# Nanobody designs against a DUF4878 domain-containing protein

The target is a DUF4878 domain-containing protein from Candidatus Adlerbacteria.

Target sequence: MNDSLPEGERKLIFKRWEFWIGVLVLIIGTIFTRNYLEWVGDQAVVRMQNILAREEWQRMEAESGNLEAAYRADAYGGATPEETLRLFVEALEKEDFVLASKYFVVEKQEENLKELKLGSNQFFINAYHNGRLVPPSGVGSSGIYEIEVFPQNENTAFGVRLTKNPFTNKWKILEL

Starting nanobody, numbered sequentially along the chain: EVQLVESGGGLVQAGGSLRLSCVASGIGANVRHMAWYRQPPGNERDWVATIYGVFRIYADSVKGRFTVSRDNAKNTLYLQMNSLEPEDTATYYCWDIDRKIWGQGTLVTVSS

The two are predicted to dock like this:
Amino acid sequence: MNDSLPEGERKLIFKRWEFWIGVLVLIIGTIFTRNYLEWVGDQAVVRMQNILAREEWQRMEAESGNLEAAYRADAYGGATPEETLRLFVEALEKEDFVLASKYFVVEKQEENLKELKLGSNQFFINAYHNGRLVPPSGVGSSGIYEIEVFPQNENTAFGVRLTKNPFTNKWKILEL
Amino acid sequence: EVQLVESGGGLVQAGGSLRLSCVASGIGANVRHMAWYRQPPGNERDWVATIYGVFRIYADSVKGRFTVSRDNAKNTLYLQMNSLEPEDTATYYCWDIDRKIWGQGTLVTVSS
Repeated sequence: MNDSLPEGERKLIFKRWEFWIGVLVLIIGTIFTRNYLEWVGDQAVVRMQNILAREEWQRMEAESGNLEAAYRADAYGGATPEETLRLFVEALEKEDFVLASKYFVVEKQEENLKELKLGSNQFFINAYHNGRLVPPSGVGSSGIYEIEVFPQNENTAFGVRLTKNPFTNKWKILEL
Repeated sequence: EVQLVESGGGLVQAGGSLRLSCVASGIGANVRHMAWYRQPPGNERDWVATIYGVFRIYADSVKGRFTVSRDNAKNTLYLQMNSLEPEDTATYYCWDIDRKIWGQGTLVTVSS
């Protein structure tokens, strides 16, 4: 009665053990496959980030070089802020808006040309000739020189802001 | 028809800064000839600043503290307000000079 544990129970134990080994192998295989796919995905993300960073850096370098080249080539402007303002007004009087726009900083020339063509400029021309020009007491911390142009008999002024092109030493209009 | 919508108002402490925006929308909308006005509580609407083409003009009370600008691609007018004082508390309006239309206004409150 004791010499045979039921063969069915022993077979069931072995079949269950072999079954559970198969389950374990599937679990391990699934874990390994998932970890491998995550690793491949992580490497692809790192590669893409490096590519995008390189492309962004190259774009920034090209844009910086193009802007510097434009500043170096920009011969327009006076040796003083007042001279640049005078040249600008002279161009406005001739209705030479292409020339007038050249007295702005390079990055504003295209937009300001459109605005000069569309707007009336005579009130500023009159203020320049018949009003009062007040220079600043000094250059601000940003290197900006501001000339106040008061129309005749007015206490409200145009604030003409100018900055120097560091490559040509010519003064450029930043904004009016 | 063109519509103007201001935004960026709020509560700020004295000495603080805010930037207001005014978006022009509709067929033919632009921000080439614009002004900012403000209406203090219980008072008349006062002129603050004008942008007209390339030219900018400021009221004496805000000169050096406020800066008007625009982004033509976005049809948006801006008012950068720095060094705010309690006297700057008002509803701020943008005004289209050519079309003679007002925005709805945005409230700015400067606490002491």

All structures and binding effects described here are computed, and none has been measured.

## CDR2 and its neighbours

Design 1 pairs H33Y in CDR1 with I57P in CDR2, which is predicted to weaken affinity greatly. In the parent sequence, here the starting nanobody, H33 makes no steady contact with the target, while I57 rests against T156 in a target loop. The variant has no reliable modelled position on the target. Proline restricts the backbone and removes its amide hydrogen, which could distort CDR2, but the effects of the two edits cannot be separated.

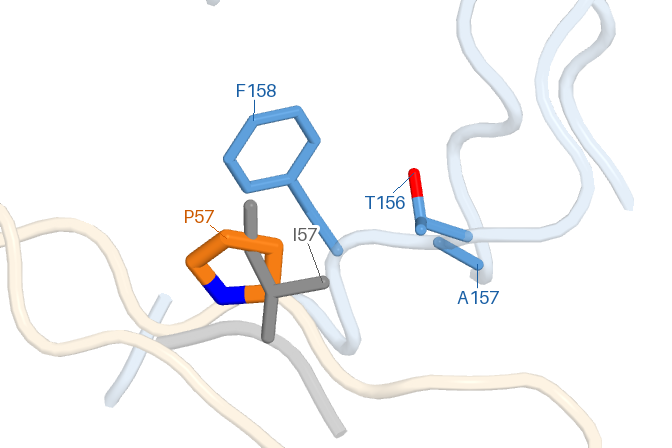
I57P near target T156, A157 and F158, with the old side chain gray, the new one orange and the target's residues blue. Here and below, any dashes link polar atoms that lie close in one sampled model; a bond that most other predictions lack is treated as absent in the text.

If V54N is made, as in design 2, the binder is expected to bind much worse. The binder's V54 sits among target F104 and the helix residues N112, E115 and L116. With asparagine there, no credible complex emerges. The likely reason is that a polar amide gives up water on burial, and the greasy faces of F104 and L116 offer no hydrogen bonds in return.

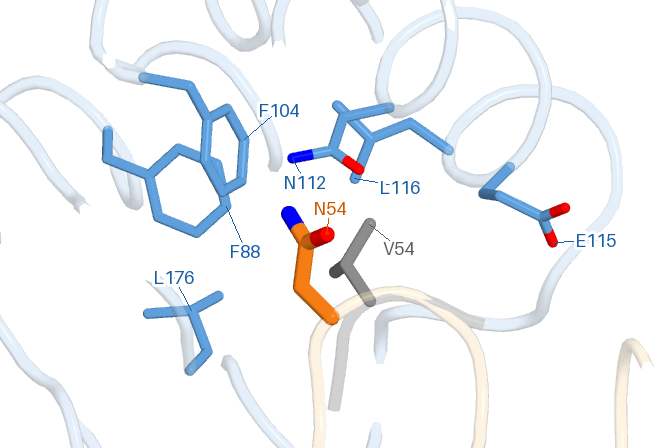
V54N laid onto the parent's pose, among target F88, F104, N112, E115, L116 and L176.

Carrying I57F, design 3 is predicted to be a weaker binder than the parent sequence. The new ring leans on target F158, where isoleucine lay against T156, and the binder's R32 loses its contact with target E115. An aromatic pairing looks attractive, but the distant loss suggests that fitting the ring shifts how the nanobody sits.

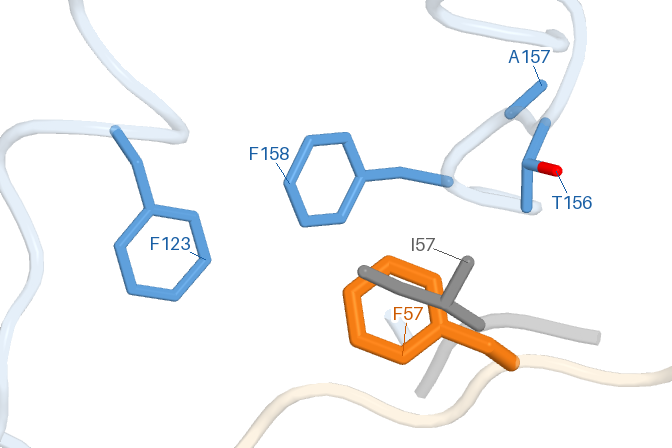
I57F beside target F123, T156, A157 and F158.

Design 4, G53F, comes out far weaker than the parent sequence in the prediction. The binder's G53, in CDR2, only grazes target E115, and the phenylalanine variant cannot be placed with confidence. Light contact need not mean spare room: the ring may collide with the target helix, or the loop may need a backbone shape that glycine adopts most easily.

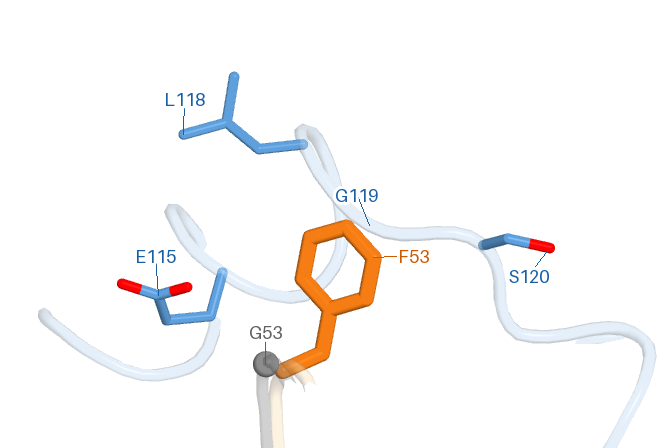
G53F laid onto the parent's pose, near target E115, L118, G119 and S120.

With R56L and I57Y together in design 5, predicted binding weakens sharply. In the parent sequence, CDR2 residue R56 lies against target E175, forms a salt bridge with it, and makes a backbone-to-backbone hydrogen bond with target L176. Next door, I57 touches target T156. The variant has no dependable binding mode. It both removes a charge and adds a large ring, and either could contribute.

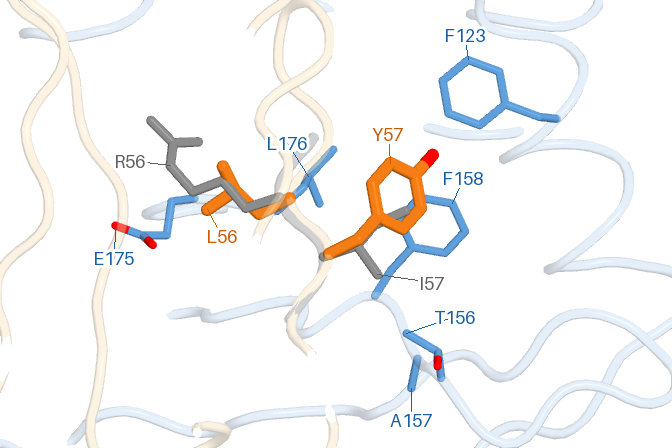
R56L and I57Y laid onto the parent's pose, with target F123, T156, A157, F158, E175 and L176.

The takeaway for Y58M, design 6, is that predicted binding holds about steady. The binder's Y58, in CDR2, merely brushes target T156. Methionine makes no lasting contact, and the neighbouring I57 also loses its hold on T156. Neither the ring nor that contact appears to contribute much. The edit is not kept, so the parent sequence is still the starting nanobody.

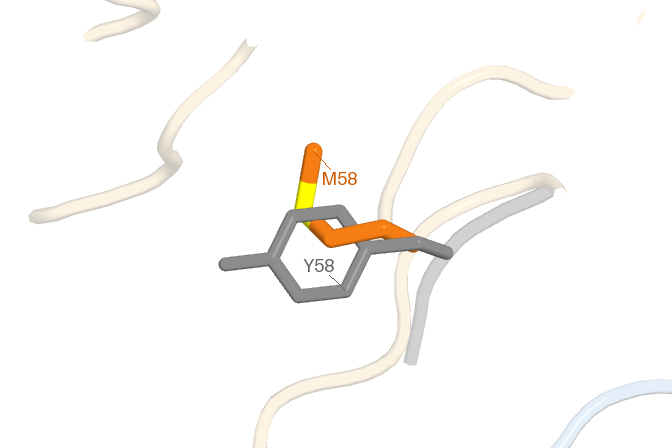
Y58M, with no target residue close enough to be drawn.

## Contacts with the target's helices and strands

Design 7 combines R32K with I57D, and the computed affinity falls steeply. CDR1 residue R32 lies along target helix residues E115 and L118, and I57 meets target T156. No trustworthy complex is obtained after the edits. Lysine keeps the charge but lacks arginine's flat guanidinium group, while aspartate puts a negative charge on a binder facing several target glutamates. Both are plausible costs, and neither is isolated.

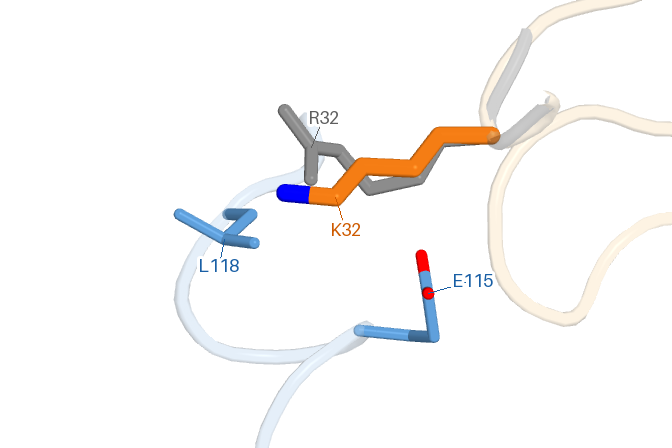
R32K laid onto the parent's pose, next to target E115 and L118.

If Y52W and V54T are made together, as in design 8, the binder is predicted to bind far worse. CDR2 residue Y52 normally rests on target F123, and V54 occupies the pocket by target F104 and L116. The variant finds no convincing placement. Threonine has nearly the shape of valine but swaps a methyl for a hydroxyl, so it may share the problem of V54N. The larger tryptophan could equally be responsible.

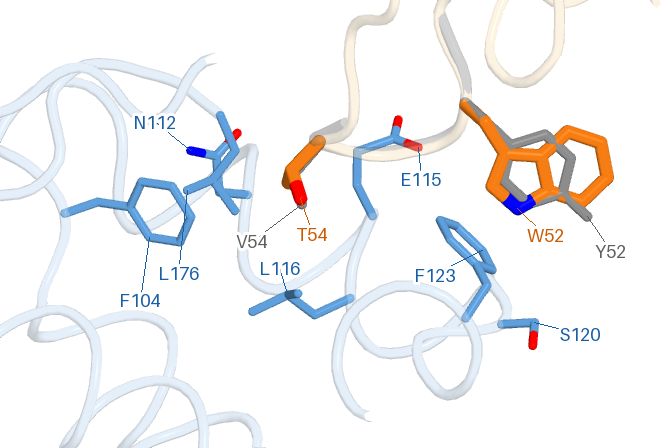
Y52W and V54T laid onto the parent's pose, with target F104, N112, E115, L116, S120, F123 and L176.

Carrying V54M alone, design 9 is predicted to bind more weakly than the parent sequence. Methionine keeps the contacts with target F104, N112 and L116, gives up E115 and reaches L176. Elsewhere, the binder's R32 gains a hydrogen bond to the backbone of target G119 but stops lying against E115, and R56 no longer rests on target E175. The pocket seems to tolerate a longer nonpolar chain better than asparagine, though at the price of disturbing the surrounding contacts.

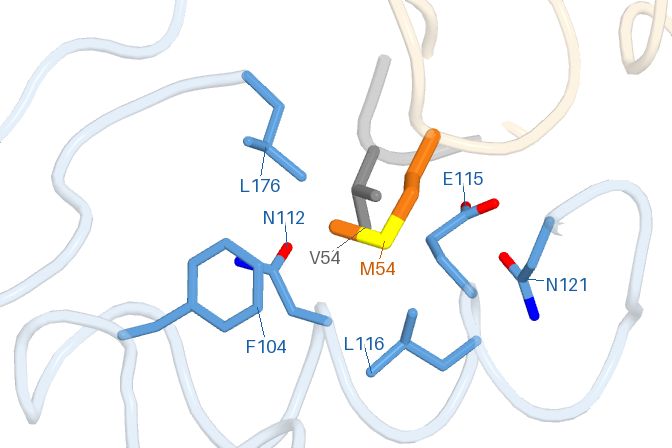
V54M among target F104, N112, E115, L116, N121 and L176.

Design 10, R56L by itself, is predicted to be weaker than the parent sequence. Leucine still lies against target E175 and keeps the backbone hydrogen bond to target L176, but it cannot form the salt bridge. This points to a benefit from positive charge beside E175. The drop is smaller than in design 5, which suggests that I57Y adds a cost of its own there.

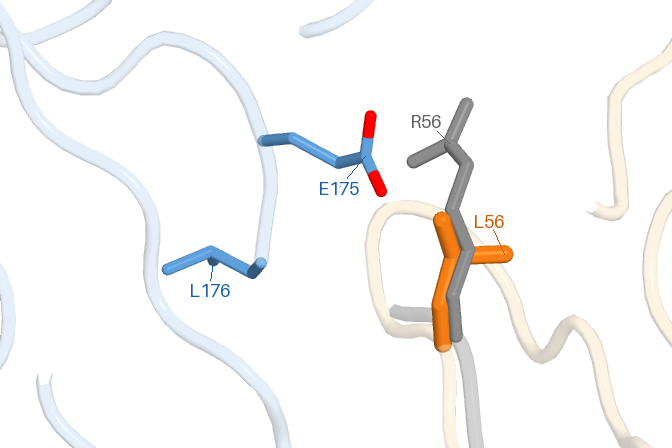
R56L beside target E175 and L176.

With H33Y and R56V in design 11, modelled binding weakens greatly. The binder's H33 has no stable target partner to lose, whereas R56 engages both E175 and L176 on the target. The variant's position is too uncertain to read contacts from. Valine, like leucine, cannot pair with the glutamate. However, H33Y appears in both this design and design 1 and is never tested alone, so it may share the blame.

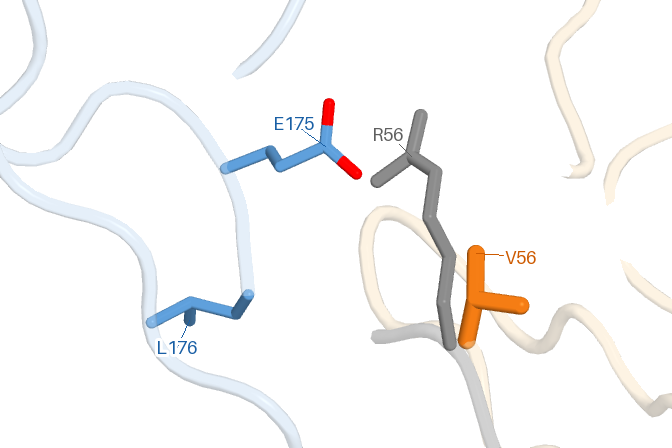
R56V laid onto the parent's pose, near target E175 and L176.

## CDR2 along target F123 and F158

For Y52F with Y58D, design 12, the takeaway is that predicted binding deteriorates. The binder's F52 keeps the tyrosine's contact with target F123 and adds S120. D58 skims target T156 and A157, much as Y58 skims T156. These contacts do not explain the decline. The missing hydroxyl or the added negative charge could matter, but no design separates them.

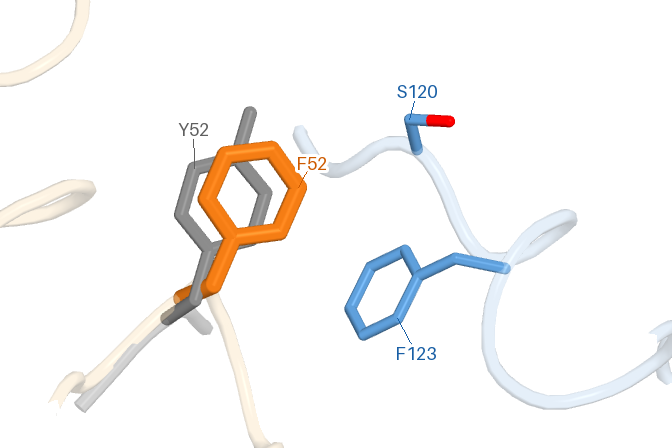
Y52F against target S120 and F123.

Design 13 pairs I57V with Y58I, which is predicted to improve affinity for the target. The binder's V57 touches both T156 and F158 on the target, where isoleucine touches only T156. I58 remains in marginal contact with T156. A smaller branched side chain may let CDR2 settle against F158 without the disturbance seen with phenylalanine, although the gain belongs to the pair. Both edits are carried forward into the new parent sequence.

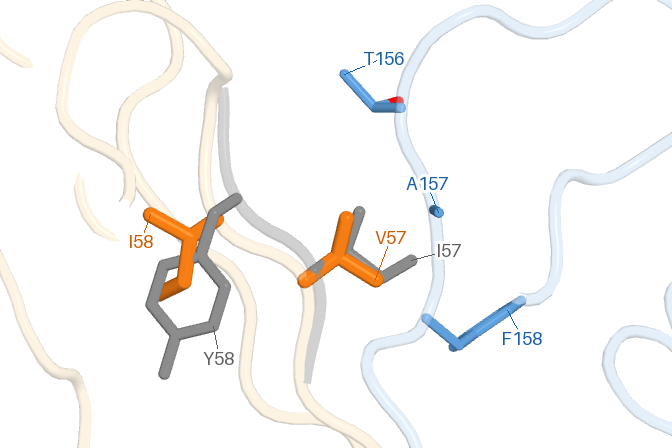
I57V and Y58I beside target T156, A157 and F158.

If F55Y is added, as in design 14, the binder is expected to bind better than that parent sequence. CDR2 residue F55 nestles among target N121, F123, F124, F158 and L176, a largely aromatic and nonpolar pocket. Tyrosine keeps all of these contacts and adds a hydrogen bond to N121. The gain probably comes from giving the pocket's polar residue a partner while leaving the ring packing intact. F55Y joins I57V and Y58I in the parent sequence.

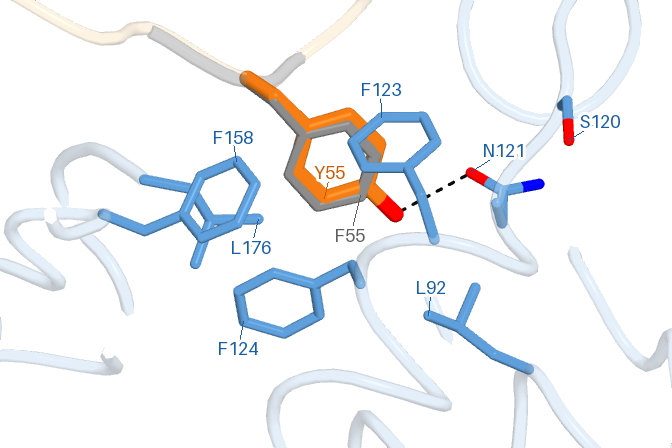
F55Y in the pocket formed by target L92, S120, N121, F123, F124, F158 and L176.

Carrying V54I and V57I, design 15 is expected to be a far weaker binder than the parent sequence. In the parent's current model, V54 contacts target F104, N112, L116 and L176, and V57 contacts only F158. I54 adds target E115 and I57 adds target T156, so lost contacts do not account for the result. The extra carbon at each position may crowd a close fit. V57I also reverses part of design 13, so the loss cannot be assigned to position 54 alone.

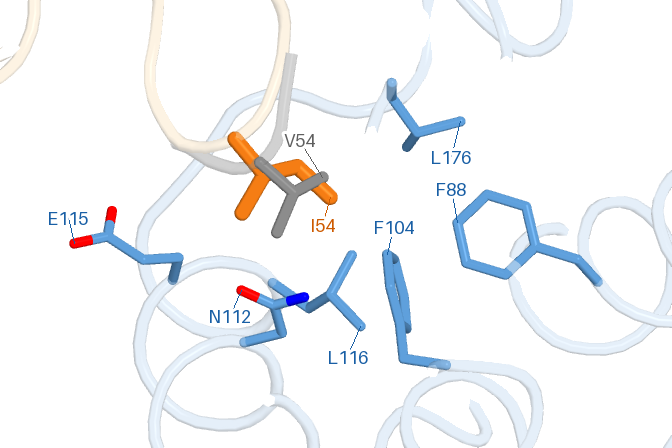
V54I among target F88, F104, N112, E115, L116 and L176.

## The target surface from E115 to F124

Design 16, R32K with G53F, is computed to be much weaker than the parent sequence. In the parent, the binder's R32 lies against target E115 and L118 and now forms a salt bridge with E115, while G53 only just reaches the same glutamate. The variant yields no reliable complex. G53F alone has a similar effect in design 4 and could be enough to explain this one, so little can be concluded about lysine at 32.

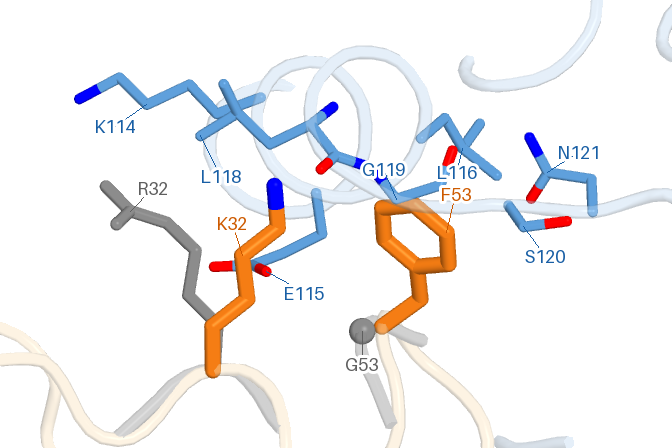
R32K and G53F laid onto the parent's pose, along target K114, E115, L116, L118, G119, S120 and N121.

With Y52H and Y55W in design 17, predicted binding weakens severely. In the parent sequence, Y52 covers target S120 and F123, and Y55 fills the aromatic pocket while hydrogen bonding to target N121. The variant cannot be confidently positioned. Tryptophan may be too wide for the pocket and lacks the hydroxyl, while histidine offers F123 a smaller, more polar ring. Their separate effects are unknown.

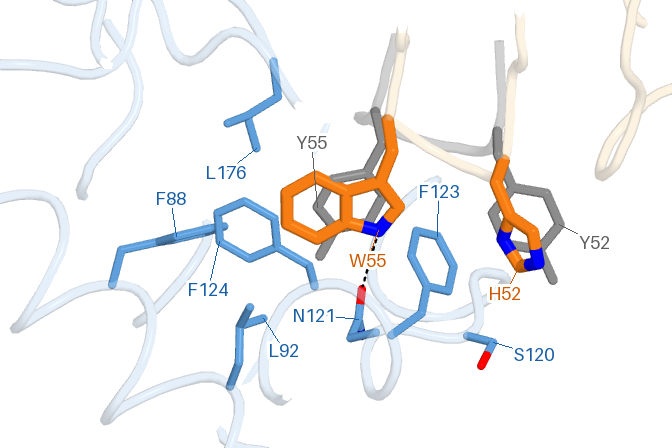
Y52H and Y55W near target F88, L92, S120, N121, F123, F124 and L176.

## The resulting interface

The best design overall is design 14, which carries F55Y, I57V and Y58I. It is predicted to bind far better than the starting nanobody, and its modelled interface is of moderate confidence.

Final sequence: EVQLVESGGGLVQAGGSLRLSCVASGIGANVRHMAWYRQPPGNERDWVATIYGVYRVIADSVKGRFTVSRDNAKNTLYLQMNSLEPEDTATYYCWDIDRKIWGQGTLVTVSS

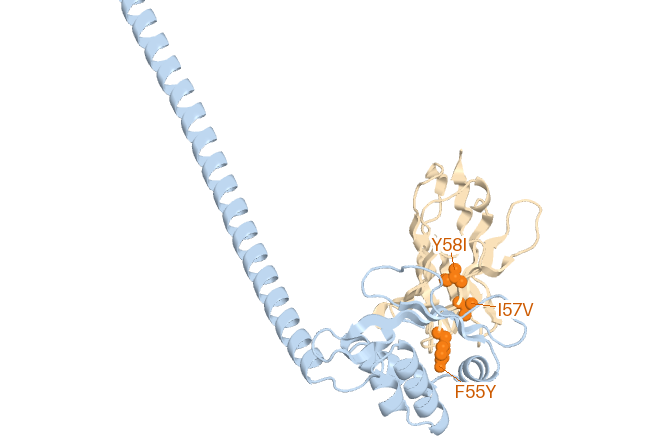
The whole final complex, with the target pale blue, the binder pale orange and the side chains that differ from the start as orange spheres.

## What the target wants from a binder

The predictions favor a closely fitted CDR2. Binder position 55 does best with tyrosine, which packs among target F123, F124, F158 and L176 and hydrogen bonds to N121. Position 54 favors valine, small and nonpolar, against target F104 and L116. Valine at 57, next to target F158, is favored together with isoleucine at 58, which has little direct contact. Glycine is best kept at 53, and so is tyrosine at 52 over target S120 and F123, although 52 is only ever changed alongside another position.

Around this core, the models place positive charges opposite target glutamates. Arginine is preferred to leucine at binder position 56, beside E175, although the final model shows its packing and its backbone hydrogen bond to L176 without the salt bridge. The binder's R32 and framework R70 form salt bridges with target E115, and framework K63 forms one with E148. Framework N72 hydrogen bonds to target E111 and E115, and W47 rests on T156. The framework positions are never edited, so their importance is untested.

The predictions argue against a bulky ring at binder position 53 or 57, a polar or longer side chain at 54, and loss of the charge at 56. Tryptophan at 52 or 55, proline or aspartate at 57, H33Y and R32K appear only in pairs predicted to do poorly and warrant caution. Extra bulk is not favored merely because it touches more of the target, and the one single edit with a predicted gain keeps the existing fit while adding a hydrogen bond.